A nanobody against a DUF4939 domain-containing protein

The target is a DUF4939 domain-containing protein from Denticeps clupeoides, with the sequence: HDLRLPLTLIATPESRMSTLAGLAPPPLYDGDSKSCRGFITQCRLLLRLQAAHLPDEETAVAYIITRLTGRALDWVTPLVERRDPICLSVPAFLDRLQTVFQGETGRRDQDPGPRLQTTPVS

The starting binder is a nanobody of 118 residues: EVQLLESGGGEVQPGGSLRLSCAASGFTFSDYAMHWYRQAPGKQREWVSTINRRGIEIYAESVKGRFTISRDNAKNTLYLQMSSLRAEDTAVYYCAREGKYIYEPDVWGQGTLVTVKP

Predicted starting complex, target first:
């Protein structure tokens, strides 16, 4: 272990976690419905493991957002720009993500809410 | 002993209203975000609503406009006012405390059953 960190120690919490604990960040997520449940599971696990560097809900949601790419990033960008309230709560954010990208069928098996149809991102 | 005790469940006709309460004890209630979840028979538990420490209310799309979450920090009590109830709202409703450093529930109540009869 190299105890000497770069002089820019005011790095992101992610950088410090990697150096001290060796934890990788959540995988990147591009909106593929088949990997949505796995991504959500990884986010919940890694938020718990990295809580010391995530002082509040908004920061925790921002951490998740840094892992979004492709269609998922396109979807979240206007939410961040208008400061949508779901960006202030991890459960709210992950529920909306699941609704948008996993859809009613996946939601029925894992998080049953069949009466609600989400507007497709595409 | 951290405890959450839900009450107020029962049977109601479609279009009816119920008010759920959750009495909290064993922790500083005002320091925590609080949630309602529900679980229909044979289904996975789903998030319903959140109220954070500052009183910001957040709702699942399926209940927005029909349910109102609130908290009374002086009474250590969380509430869910449900109106315009539908058959698909039938579920056991759970009160949950969000863990400070994990951003997900860490304490759950026993649940209270809400049945919306046809």
């Amino acid at each position: 272990h190299d105890l000497r960190l770069p002089l820019t120690l005011i790095a992101t919490p992610e950088s410090r976690m990697s150096t001290l604990a060796g934890l990788a960040p959540p995988p990147l997520y591009d909106g593929d419905s088949k990997s949505c449940r796995g991504f959500i599971t990884q986010c919940r696990l890694l938020l718990r493991l990295q809580a010391a560097h995530l002082p509040d809900e908004e920061t925790a949601v921002a951490y998740i957002i840094t892992r979004l790419t492709g269609r998922a990033l396109d979807w979240v960008t206007p939410l961040v720009e208008r400061r949508d309230p779901i960006c202030l709560s991890v459960p709210a954010f992950l529920d909306r993500l699941q609704t948008v990208f996993q859809g009613e069928t996946g939601r029925r098996d894992q998080d049953p809410g069949p009466r609600l149809q989400t507007t497709p991102v595409s | 002993e951290v405890q959450l005790l839900e009450s107020g469940g029962g049977e109601v006709q479609p279009g009816g209203s119920l008010r759920l309460s959750c009495a909290a004890s064993g922790f500083t209630f005002s320091d925590y975000a609080m949630h309602w979840y529900r679980q229909a028979p044979g289904k996975q538990r789903e998030w319903v609503s959140t109220i954070n420490r500052r009183g910001i209310e957040i709702y699942a799309e399926s209940v927005k406009g029909r349910f109102t979450i609130s908290r009374d920090n002086a009474k250590n009590t969380l509430y869910l006012q449900m109106s315009s109830l539908r058959a698909e709202d039938t579920a056991v409703y759970y009160c949950a405390r969000e863990g400070k450093y994990i951003y997900e529930p860490d304490v759950w109540g026993q649940g209270t059953l809400v049945t919306v009869k046809p």

Residues are numbered sequentially along each chain, not by an antibody convention. All structures here are computed, and every effect on binding is an estimate that has not been tested by experiment.

The site is largely helical and mixes nonpolar surface with charged side chains. In the starting model, the binder's CDR2 places I56 against target L88 and I58 against target P85 and I86. H35 of CDR1 rests on target P91, and framework W47 lies on target A92 and D95. Target R96 forms a salt bridge with binder E61 but also has the positive binder K64 nearby. From CDR3, I102 meets target R48, Y103 lies among target L54, E57, A60 and V90, and E98 sits close to target E57. Each mutant is made from, and compared with, the best design so far, called the reference.

Provided I58→Y is present, the binder's hold on the target is predicted to loosen greatly. The isoleucine of CDR2 lies against target P85 and I86, an aliphatic side chain on an aliphatic patch. With tyrosine, the binder can no longer be placed reliably on the target. The large ring may not fit, but there are no dependable new contacts to confirm this.

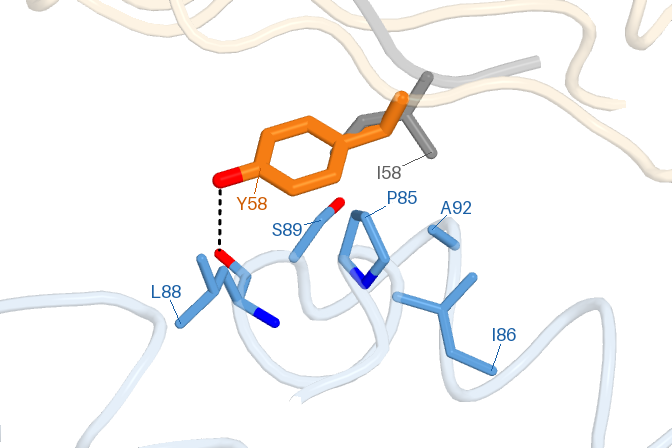
Binder I58→Y, with the old side chain in gray, the new in orange, and target P85, I86, L88, S89 and A92 in blue. Throughout, dashed lines are the polar contacts of just the one model drawn; the text goes by what most predictions agree on, which may be fewer bonds.

In the computations, I58→V is predicted to weaken binding sharply. Valine keeps the branching and nonpolar character of isoleucine and is only one carbon smaller, yet the packing on target P85 and I86 gives way to an uncertain binding arrangement. Hydrophobicity alone appears insufficient here, and the starting design remains the reference.

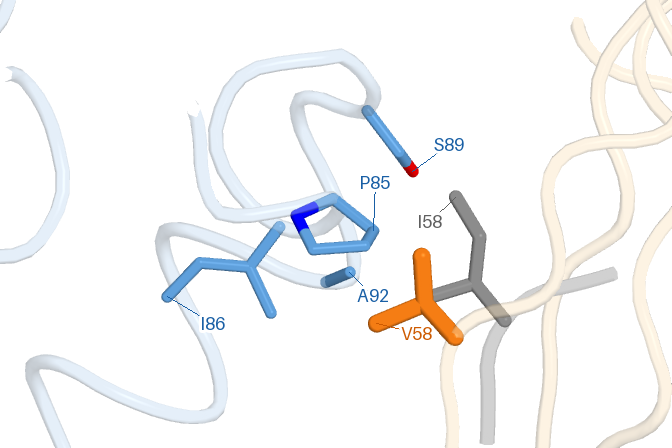
Binder I58→V beside target P85, I86, S89 and A92.

The predicted verdict on E98→Q is improved binding. In the reference, this CDR3 glutamate holds its negative charge near that of target E57. Glutamine has almost the same shape, but its amide is neutral and can donate a hydrogen bond. The binder shifts, and Q98 both hydrogen bonds to target E57 and packs against it. Trading a repulsion for a polar bond plausibly explains the gain in this setting, and the mutant becomes the reference.

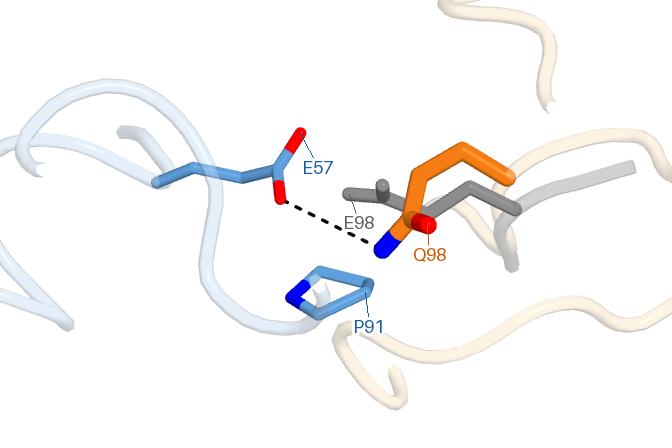
Binder E98→Q with target E57 and P91.

Introduced into this new reference, I58→V gives a predicted affinity that is severely compromised. This time the complex can be interpreted: the binder moves, and valine touches target P85, I86 and A92, just as isoleucine does in the reference. The contacts therefore do not explain the loss. One possibility is that the shorter side chain reaches the same partners only at a cost to the fit elsewhere.

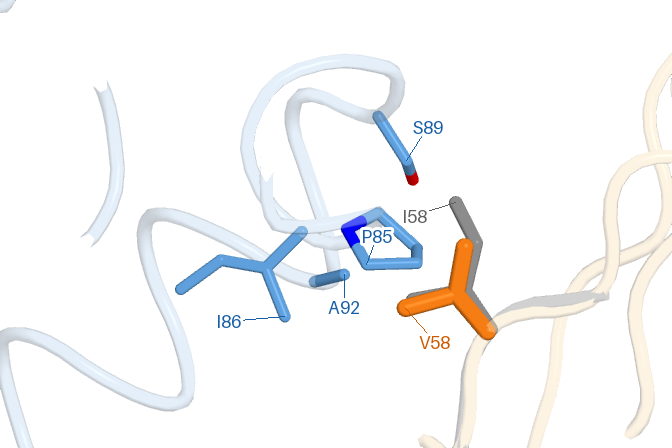
Binder I58→V near target P85, I86, S89 and A92, with the old binder laid onto the new pose.

Relative to the reference, F29→I makes the modeled interaction neither appreciably stronger nor weaker. Neither side chain at this CDR1 position keeps a steady contact with the target. The binder settles differently, losing the packing of its I58 on target A92 and of its Q98 on target E57, apparently at little cost. F29 is retained.

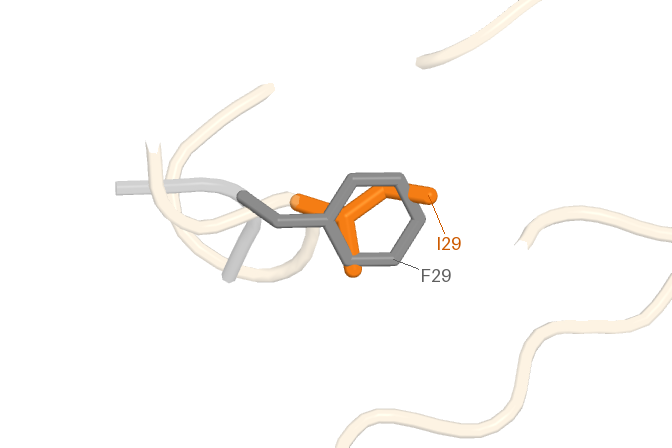
Binder F29→I, with the old binder laid onto the new pose and no target residue close enough to draw.

With E57→T in the binder, its hold on the target is expected to stay about the same. This CDR2 residue, distinct from target E57, lies between binder I56 and I58, but neither glutamate nor threonine engages the target consistently. The pose shifts without evident benefit, and the mutation is not kept.

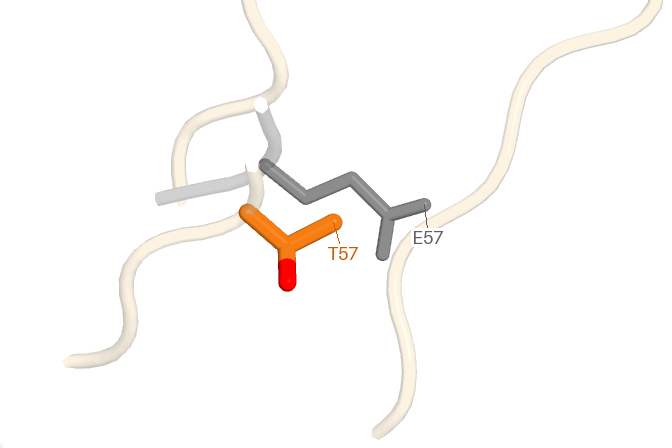
Binder E57→T, with no target residue near enough to be shown.

The calculations predict that T50→E weakens binding. The CDR2 threonine only grazes target S89. Glutamate reaches farther and forms a hydrogen bond with that serine, but it also brings a negative charge close to target E57. Repulsion, perhaps with the cost of stripping water from a carboxylate, seems to outweigh the new bond, and T50 stays.

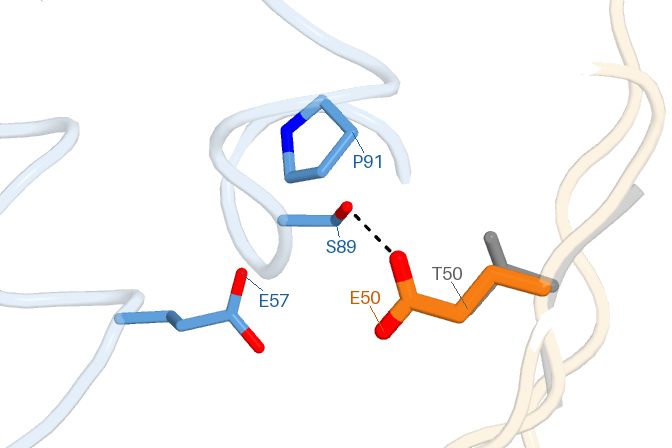
Binder T50→E with target E57, S89 and P91.

For I56→V, the computed verdict is essentially unchanged binding. The CDR2 isoleucine packs against target L88, whereas valine, in a shifted pose, makes only glancing contact with target P85 and L88. The same shortening that is so costly at binder position 58 is tolerated here, which suggests that this contact carries less of the interface. The reference keeps I56.

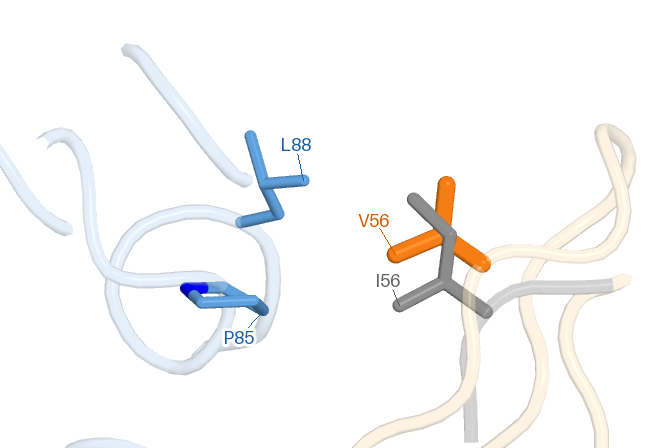
Binder I56→V beside target P85 and L88.

Placed in the binder, Y103→D gives a predicted affinity that is greatly reduced. In the reference, this CDR3 tyrosine lies against target A51, L54, D56, E57, A60 and V90 and hydrogen bonds to the backbone of L54. With aspartate, no trustworthy arrangement of the complex emerges. A short, charged side chain presumably cannot replace the broad surface of the ring, and it would be a poor neighbor for target D56 and E57.

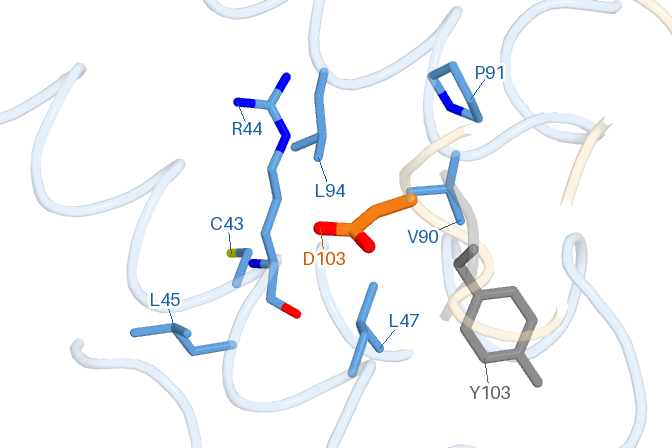
Binder Y103→D laid onto the earlier design's pose, with target residues including R44, L47, V90 and P91.

Compared with the reference, P105→I makes the predicted interaction stronger. Neither residue at this CDR3 position has a lasting contact with the target, so the effect appears indirect. As the binder shifts, its W47 gains packing on target I86 and a hydrogen bond from its own backbone to target D95. In exchange, binder I58 leaves target A92, binder Q98 stops packing on target E57, and binder Y103 loses its bond to the backbone of target L54. Removing proline's constraint on the backbone may let the loop seat differently, although this mixed exchange does not establish the cause. The mutant, carrying Q98 and I105, becomes the reference.

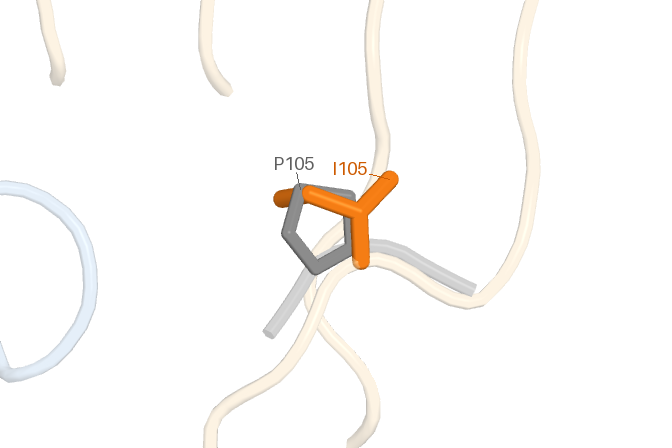
Binder P105→I, with the old binder superimposed on the new pose and no target residue within drawing range.

Provided G99→D is present, the binder's hold is predicted to tighten. Neither glycine nor aspartate at this CDR3 position contacts the target steadily, but the pose changes. Framework K43 gains a salt bridge with target E104, binder Y103 hydrogen bonds to the backbone of target E57, and the binder's own E104 packs against target R48. Replacing a flexible glycine may favor a loop shape that supports these contacts. D99 joins Q98 and I105 in the reference.

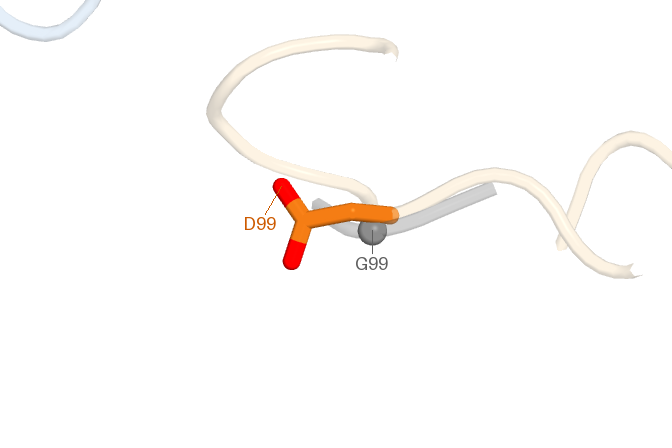
Binder G99→D, with no target residue close enough to appear.

In the models, the reversion Q98→E is predicted to leave binding about the same. The hydrogen bond to target E57 again gives way to neighboring negative charges, while packing on target P91 persists in a shifted pose. The contacts do not explain why this now costs so little. The earlier advantage of glutamine seems to depend on the surrounding loop, which has since changed at positions 99 and 105. Q98 is retained.

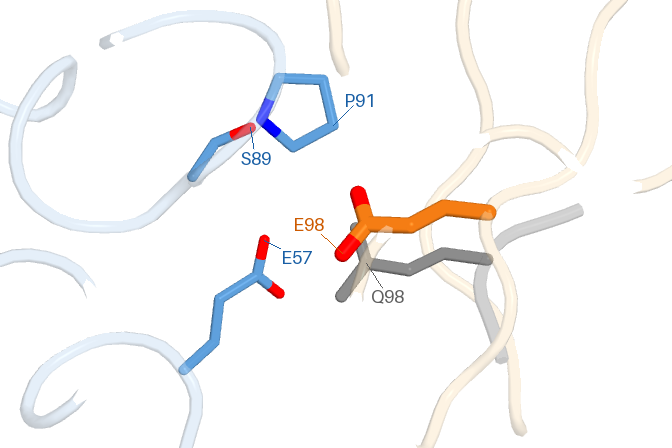
Binder Q98→E with target E57, S89 and P91.

The modeled verdict on binder E57→L is little change in binding. Glutamate now brushes target P85, and leucine does no more, so a nonpolar side chain finds no added packing. The binder moves and its K43 loses the salt bridge with target E104, hinting that this bridge is dispensable. The reference stands.

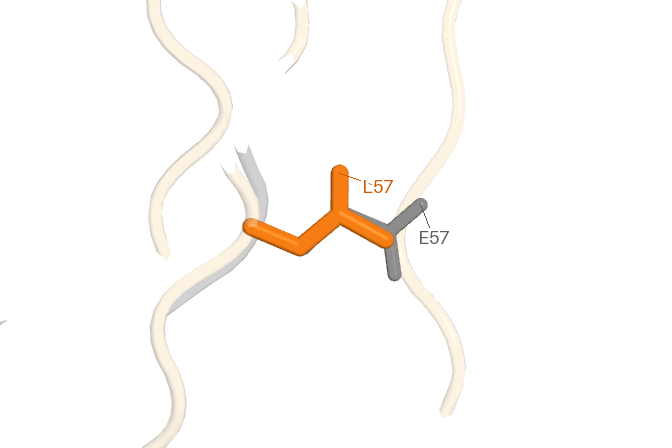
Binder E57→L, with the old binder laid onto the new pose and no target residue near enough to draw.

Introduced into the binder's CDR3, E104→D gives a predicted affinity that is roughly conserved. Glutamate lies against target R44 and R48 and forms a salt bridge with R48. The shorter aspartate packs and pairs with R44 instead. Either arginine apparently serves as a partner for the acid, and the reference keeps its glutamate.

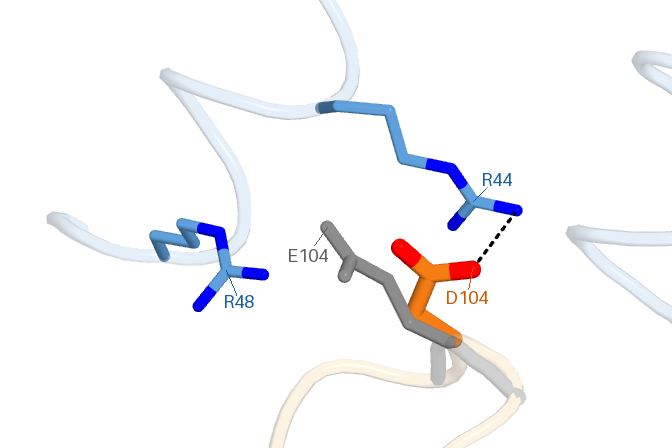
Binder E104→D with target R44 and R48, the old binder laid onto the new pose.

Relative to the present reference, binder E57→T makes the computed interaction neither clearly stronger nor weaker. Threonine, like glutamate, only skims target P85. Acidic, small polar and aliphatic residues thus fare alike, as expected of a position at the margin of the interface. The mutation is not carried forward.

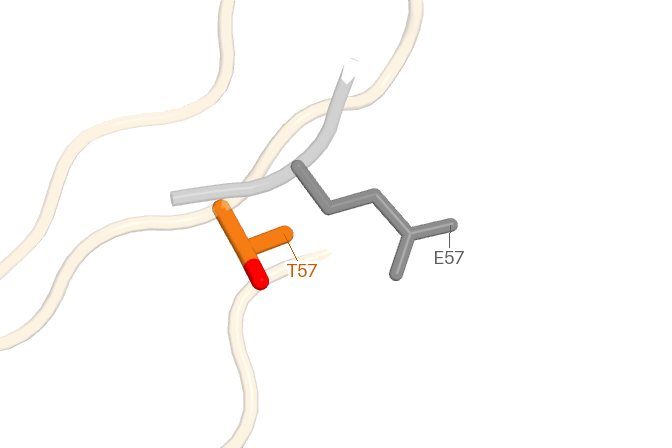
Binder E57→T, with no target residue in drawing range.

With I58→E present, the binder's hold is predicted to loosen drastically. Isoleucine covers target P85 and I86, whereas the glutamate mutant has no well-defined position on the target. A carboxylate is probably ill suited to this nonpolar patch. Together with tyrosine and valine, it suggests that the position is sensitive to both shape and polarity.

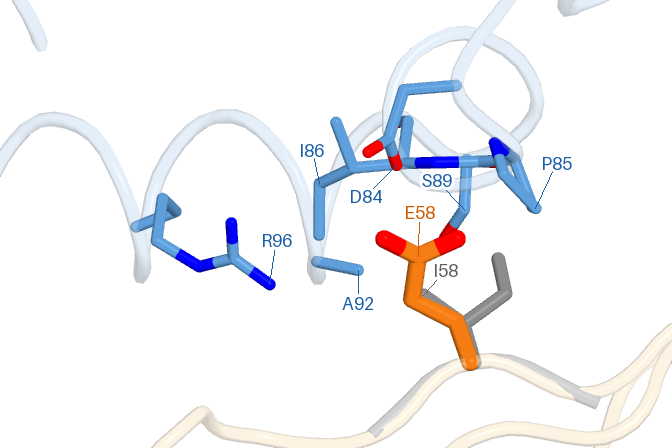
Binder I58→E laid onto the earlier design's pose, with target D84, P85, I86, S89, A92 and R96.

The best design carries E98→Q, G99→D and P105→I, all in CDR3. Its interface is modeled with confidence, and it is predicted to bind far better than the starting nanobody. Its sequence is: EVQLLESGGGEVQPGGSLRLSCAASGFTFSDYAMHWYRQAPGKQREWVSTINRRGIEIYAESVKGRFTISRDNAKNTLYLQMSSLRAEDTAVYYCARQDKYIYEIDVWGQGTLVTVKP

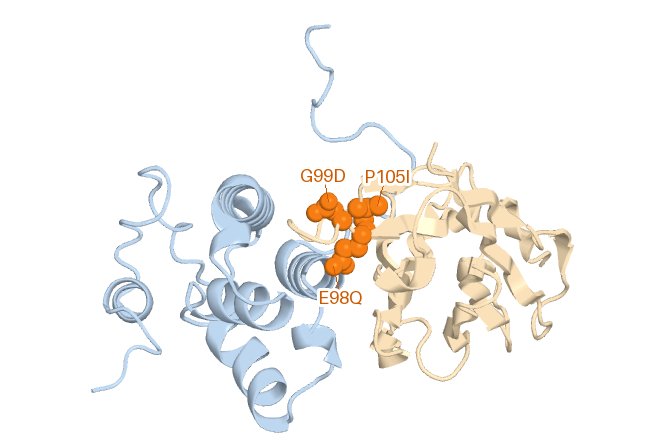
The final complex, with the target in pale blue, the binder in pale orange, and the side chains changed by E98→Q, G99→D and P105→I as orange spheres.

The predictions favor a binder with two anchors: isoleucine at position 58 against target P85 and I86, and tyrosine at 103 against target E57, A60 and V90, although only aspartate has been compared with the latter. Around them, binder H35 covers target P91, binder W47 spans target I86, A92 and D95, and either isoleucine or valine serves at 56 near target L88. Acidic side chains meet the target's arginines, with binder E61 at R96 and either acid at binder 104 near R44 and R48. In CDR3, aspartate at 99 and isoleucine at 105 are favored, probably for how they seat the binder, while the benefit of a neutral amide at 98 depends on context. The changes predicted to be worth avoiding are a new acid at binder 50 facing target E57, a small acid in place of the ring at 103, and a shorter, bulkier or acidic side chain at 58.